Editing a nanobody against a DUF1257 domain-containing protein

Target sequence: MTEPKFDLPPKAPPEVVAERDALADEVCRELARTGLPVHRGDLDDSAEKRPGARVHVTPFVDGGVYVNWTTNAELRDTALDLFAQGIDYADPPPVLRHYNSVLQHMRAALSEILASAGFEVTEPDRHGHGSMIQVKGFRP

Starting nanobody sequence: QVQLVESGGGLVQPGRSLRLSCAASGYIYGLFTRAWYRQAPGKQRELVASIGMMGSTYYADSVKGRFTISRDNGKNTVYLQMNSLKPEDTAVYYCNVDENVYWGQGTQVTVSS

In silico complex, binder last:
């Protein structure tokens, strides 16, 4: 029995993706102006490891421009190592709690900084555990 | 690059169980929210279940009590245990990392009497 072909999310029209790309560049420009390290996470694999704000574009009709925070590798890799060894979710290790706290506070800071600069920002449906913000547009 | 591979789908009778797996390769995203979505023919994708970095879970009302999401961070793999399957659960199931950023190819689940 052959497994049927699944449907990937439909791609947005090229002009919509180009608009997202331009918006992502504007986000990067503003964050850099504030003195934050920032990079496009969707254009370079090594960019996903750089500390700072990570800005990426998804090409799907229900996609957009997303921003999250990446810590220095030392903190991130320490958290990854603990996470990979298995943790008691009822009592997570202090380092993992700290790492999560950094992500949540930096996400909130990025959201407020971008909103103050005239970007329309939203938080994706988090269900108590999201770490990304979405930038919907720029209305200075 | 992240590559996600779903497996474990199949054709089963109502009331039976299946366990889906989603292995991630490439850059490790074990700290990100992992999720299962499904899409039935002619319908929009719907979020089925998700699990966050701190272990919190979410389940769609239609699957609560029947499905369980879990993760094995050492294998960079997320599972969906599906019990008491119903014909309404028939769909292609997709795993996801970072919400809309990374998707797998999907695995078909068919529940037919």
């Amino acid at each position: 029995m052959t497994e049927p072909k699944f449907d990937l999310p439909p791609k947005a029209p090229p002009e919509v993706v180009a608009e997202r790309d331009a918006l992502a560049d504007e986000v990067c420009r503003e964050l850099a102006r504030t003195g934050l390290p920032v990079h496009r996470g969707d254009l370079d694999d090594s960019a996903e490891k750089r500390p700072g704000a990570r800005v990426h574009v998804t090409p799907f009709v229900d996609g957009g421009v997303y921003v999250n925070w990446t810590t220095n590798a030392e903190l991130r890799d320490t958290a990854l190592d603990l996470f990979a060894q298995g943790i008691d979710y009822a009592d997570p290790p202090p380092v993992l709690r700290h790492y999560n706290s950094v992500l949540q506070h930096m996400r909130a800071a990025l959201s407020e900084i971008l909103a103050s600069a005239g970007f329309e920002v939203t938080e994706p449906d988090r269900h108590g555990h999201g770490s990304m913000i979405q930038v919907k547009g720029f209305r200075p | 690059q992240v590559q996600l591979v779903e497996s474990g789908g199949g054709l089963v009778q109502p009331g039976r169980s299946l366990r889906l797996s989603c292995a991630a390769s490439g850059y490790i995203y074990g700290l990100f929210t992992r999720a299962w979505y499904r899409q039935a023919p002619g319908k929009q994708r719907e979020l089925v279940a998700s699990i966050g970095m701190m272990g919190s879970t979410y389940y769609a009302d239609s699957v609560k009590g029947r499905f369980t999401i879990s993760r094995d961070n050492g294998k960079n793999t997320v599972y969906l245990q599906m019990n008491s399957l119903k014909p309404e659960d028939t769909a292609v199931y997709y795993c996801n990392v970072d919400e809309n950023v990374y998707w797998g190819q999907g695995t078909q689940v068919t529940v037919s009497s």

The site combines a helical face of the target (L80, F83, L96, Y99), strand residues such as H56 and Y66, and loops bearing D62, H127, H129 and M132. All structures and binding changes here are computed from predicted interfaces, not measured. Numbering is sequential along each chain and follows no antibody scheme. Edits are always in the binder, and each step starts from the best design so far.

Step 1. Q: In CDR2, binder I51 grazes target H129 and binder G55 grazes target Y89. What is the predicted binding consequence of I51V/G55Y? A: Decline, a steep one, so the starting design stays. No reliable pose emerges, leaving no contacts to interpret. Glycine allows backbone turns that tyrosine may resist, but neither edit is tested alone.

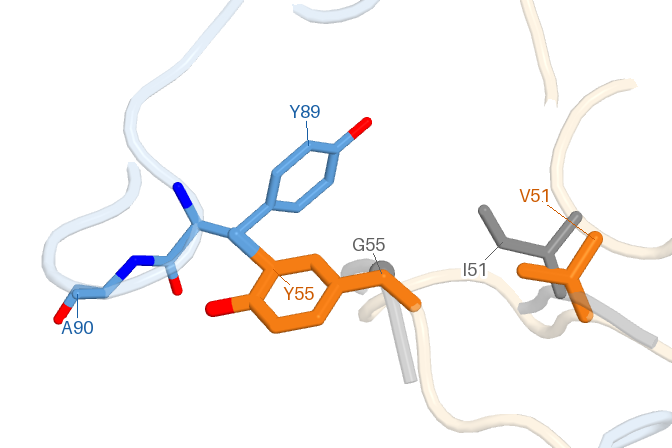
I51V/G55Y near target Y89 and A90, with old side chains gray, new ones orange and target residues blue. The close-ups each come from a single predicted structure, whose polar contacts are dashed; the discussion ignores those that don't recur across predictions.

Step 2. Q: In CDR1, binder Y27 brushes target R76, while binder T33 lies against target H129 and hydrogen-bonds to its backbone. In CDR2, binder Y58 rests on target H127. Is Y27F/T33S/Y58E predicted to help or harm binding? A: It harms, and is dropped. F27 finds no lasting contact, S33 keeps the packing without the hydrogen bond, and E58 still meets target H127. Several small losses may add up, but their shares are unknown.

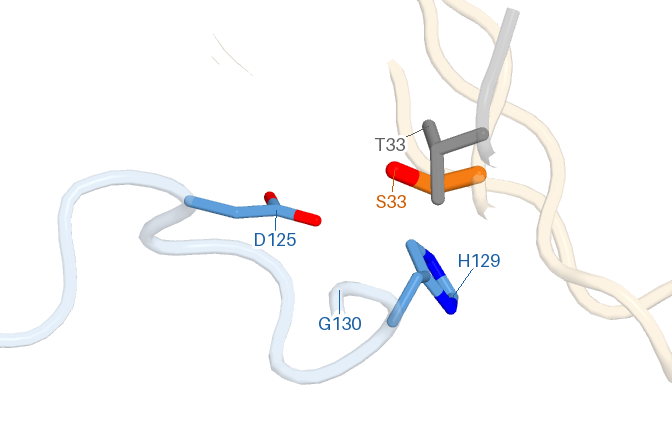
T33S beside target D125, H129 and G130.

Step 3. Q: Binder G52, in CDR2, only skims target H129. How does G52P affect modelled affinity? A: Affinity decreases, and glycine stays. The pose is too uncertain to read. This spot may need glycine's small size or flexibility, neither of which proline offers.

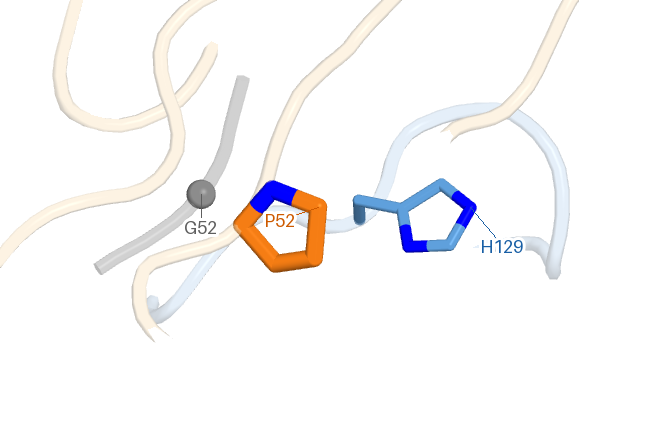
G52P next to target H129.

Step 4. Q: Binder Y27 makes only glancing contact with target R76. In which direction does Y27R move predicted binding? A: Upward, and this becomes the best design so far. R27 lies against target L80 and forms a salt bridge with target D81. Arginine probably suits this helix because its long stem can cover the leucine while its positive tip reaches the aspartate.

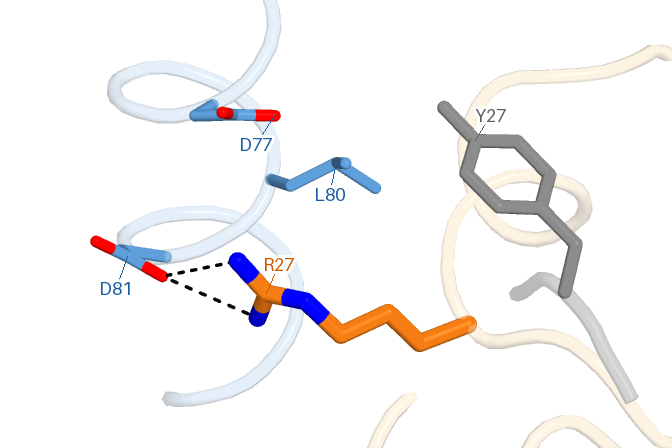
Y27R by target D77, L80 and D81, with the old binder overlaid on the new pose.

Step 5. Q: Binder I51 skims target H129, binder Y58 rests on target H127, and binder Y102 in CDR3 has no stable partner. Should I prioritize I51W/Y58R/Y102I? A: No, set it aside; predicted binding falls. W51 reaches target Y89, R58 only brushes target H127 and H129, and I102 remains unengaged. The pose shifts: binder F32 gains target A79, L80 and F83, but binder I28, L31 and T33 each lose a contact. The rearrangement may cost more than it returns.

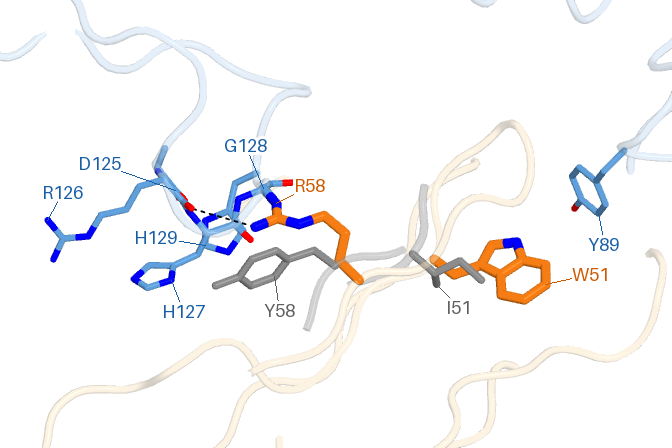
I51W/Y58R with target Y89 and the loop from D125 to H129.

Step 6. Q: Binder G30 in CDR1 grazes target F83. In CDR2, binder S50 hydrogen-bonds to target H129, and binder M53 sits against target F83, L96, Y99 and N100. What word sums up the predicted change from G30M/S50Y/M53L? A: None, near enough, so the edits are not kept. M30 gains target L80, Y50 trades its hydrogen bond for packing on target D125, H127 and H129, and L53 loses target L96. Gains and losses plausibly cancel.

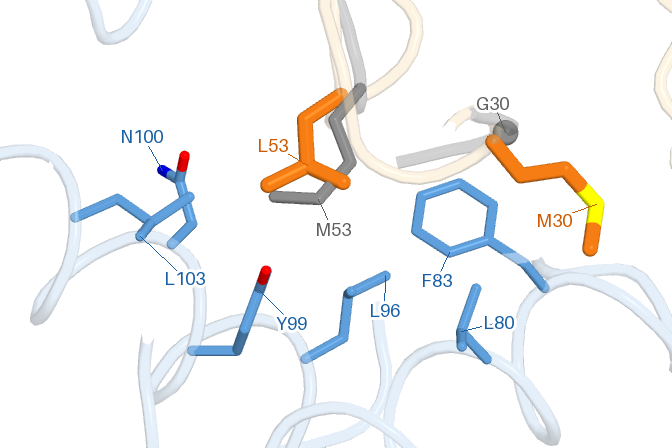
G30M/M53L among target L80, F83, L96, Y99, N100 and L103.

Step 7. Q: Binder R27 engages target L80 and D81, while binder S50 hydrogen-bonds to target H129 and binder G52 skims it. Plainly, does R27K/S50G/G52N help or harm modelled binding? A: It harms, and is discarded. K27 keeps the charge but loses the salt bridge and only grazes target L80. N52 packs against target H129, but the hydrogen bonds to it from binder positions 50 and 56 vanish. These losses probably outweigh gains elsewhere, including a salt bridge from binder D98 to target R54, though no single edit can be blamed.

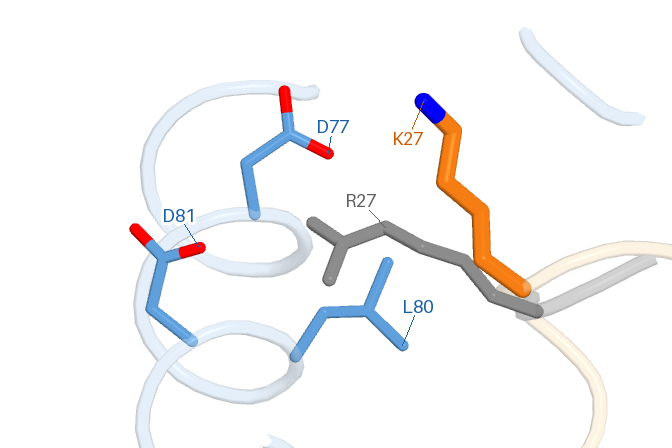
R27K facing target D77, L80 and D81.

Step 8. Q: Binder N100, in CDR3, hydrogen-bonds to the backbone of target D62 and leans on target Y66. Evaluate the effect of N100K on predicted affinity. A: There is no discernible effect, and asparagine stays. K100 just brushes target T58, F60, D62 and Y66, forming no salt bridge despite the nearby acid. The lost hydrogen bond seems to matter little.

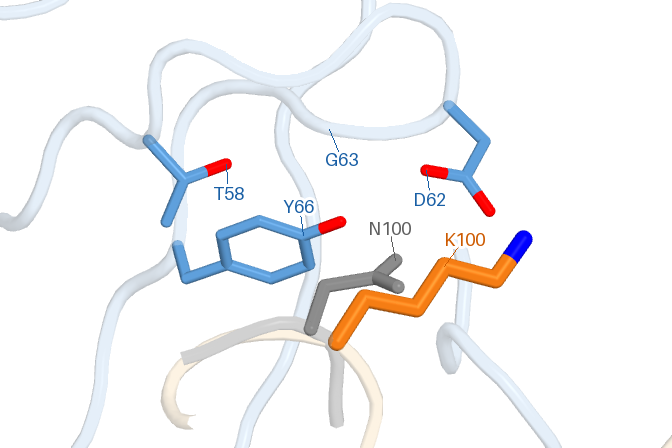
N100K near target T58, D62, G63 and Y66.

Step 9. Q: Binder L31, in CDR1, nestles against target A79, L80, F83 and Y99. Which way does computed binding move with L31I? A: Neither way appreciably, so leucine remains. I31 meets the same residues, suggesting that this hydrophobic patch accepts either branching pattern.

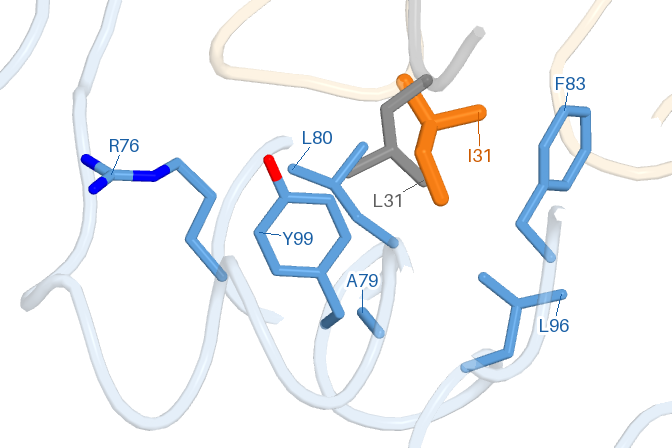
L31I among target R76, A79, L80, F83, L96 and Y99.

Step 10. Q: Binder G30 brushes target F83, and binder D98 in CDR3 rests on target M132. Does G30V/D98E deserve priority? A: Yes; predicted binding rises, and both edits carry forward. The pose shifts, and V30 packs against target F83. E98 keeps target M132 while adding a salt bridge to target R54 and a hydrogen bond to target N68. Valine's nonpolar surface and glutamate's longer reach could both contribute, and the credit cannot be divided.

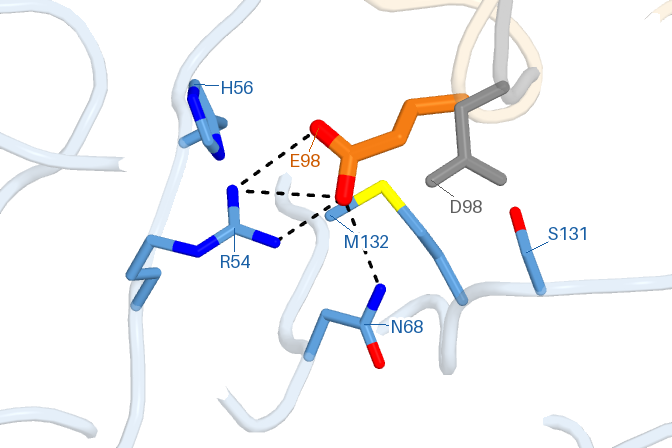
D98E with target R54, H56, N68, S131 and M132.

Step 11. Q: Binder T33 now lies against target H129 and hydrogen-bonds to the backbone of target G128. In CDR3, binder V101 contacts target H56, Y66 and M132, while binder Y102 skims target G41, E48 and H56. What is predicted for binding with T33S/V101I/Y102Q? A: Improvement, and all three join the best design so far. S33 keeps only the packing, I101 exchanges target H56 for L43, and Q102 has no steady partner. The pose moves again, bringing binder Y29 onto target L43 and binder M54 onto target F83. Better hydrophobic packing may explain the gain. T33S also featured in step 2's decline, so its own effect is unresolved.

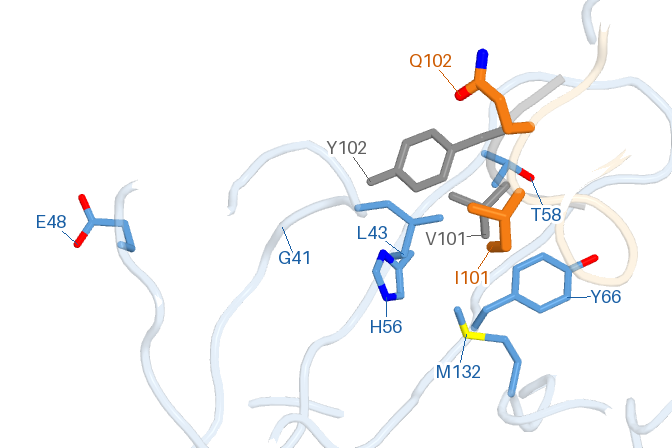
V101I/Y102Q near target L43, E48, H56, Y66 and M132.

Step 12. Q: Binder M54, in CDR2, touches target F83, P92 and N100. Is M54L expected to help or harm binding? A: It harms, so methionine stays. L54 keeps target N100 but gives up F83 and P92 for L96 and R97. The slender, flexible methionine probably reaches surfaces that a branched side chain cannot.

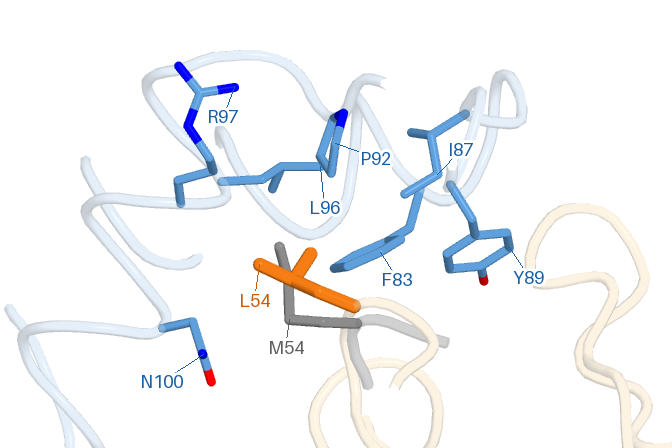
M54L among target F83, P92, L96, R97 and N100.

Step 13. Q: Binder V30 now rests on target L80, and binder N100 contacts target D62 and Y66, hydrogen-bonding to the former's backbone. What does V30I/N100G do to modelled affinity? A: Nothing discernible, and neither edit is kept. I30 adds target F83 and A84, while G100 merely grazes target T58 and F60. Extra packing may offset the loss, or both changes may be minor, as step 8 suggests for binder position 100.

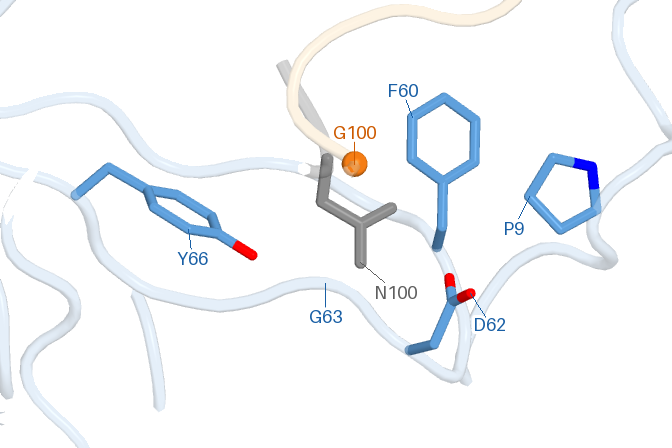
N100G near target P9, F60, D62, G63 and Y66.

Step 14. Q: Binder M54 spans target F83, P92 and N100. Indicate the direction of any predicted binding change with M54V. A: Sharply downward, and the edit is dropped. V54 retains only target N100, and binder I28 loses target R76. Valine is shorter than leucine and fares worse, which supports the idea that reach matters here.

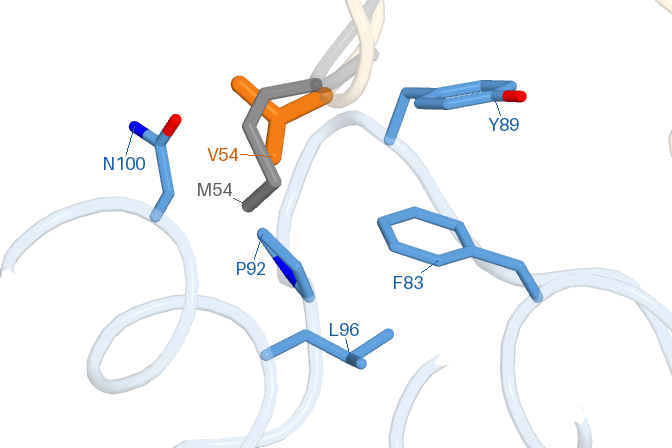
M54V with target F83, Y89, P92, L96 and N100.

Step 15. Q: Binder Y58 rests on target H127. Should I prioritize Y58H? A: There is no particular reason to; predicted binding is about the same, and tyrosine stays. H58 keeps the packing and adds a hydrogen bond to target H127. Either ring seems adequate, and the contacts do not explain why the extra bond brings no gain.

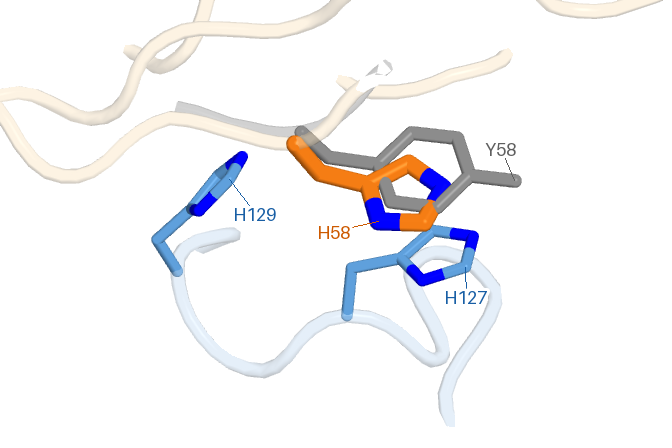
Y58H beside target H127 and H129.

The best design overall is the one from step 11, carrying Y27R/G30V/T33S/D98E/V101I/Y102Q. It is predicted to bind far better than the start, with a confidently modelled interface.

Final sequence: QVQLVESGGGLVQPGRSLRLSCAASGRIYVLFSRAWYRQAPGKQRELVASIGMMGSTYYADSVKGRFTISRDNGKNTVYLQMNSLKPEDTAVYYCNVEENIQWGQGTQVTVSS

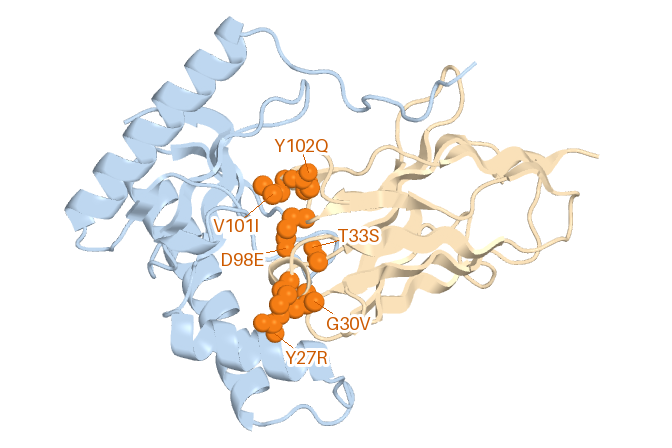
The final complex, with the target pale blue, the binder pale orange and side chains that differ from the start as orange spheres.

On the target's helical face, the predictions favor hydrophobic packing around L80, F83 and Y99, with a salt bridge to D81 at its edge. In the binder, that means arginine at 27, the one gain traced to a single edit, leucine or isoleucine at 31, and methionine at 54. Valine at 30 and the original M53 complete this patch.

In CDR3, the predictions favor glutamate at binder 98 and isoleucine at 101, though each arrives with other edits. I101 covers target L43, Y66 and M132. E98 ends up hydrogen-bonded to target S131, so its earlier salt bridge need not be the attraction. Binder S50 and S56 supply hydrogen bonds to target H129, and tyrosine or histidine at binder 58 covers target H127. Binder position 100 appears tolerant.

The predictions argue against proline at binder 52 and against shorter, branched side chains at 54, especially valine. They also urge caution with bulky residues at 51 and 55 and with lysine at 27, although those are tested only in combinations.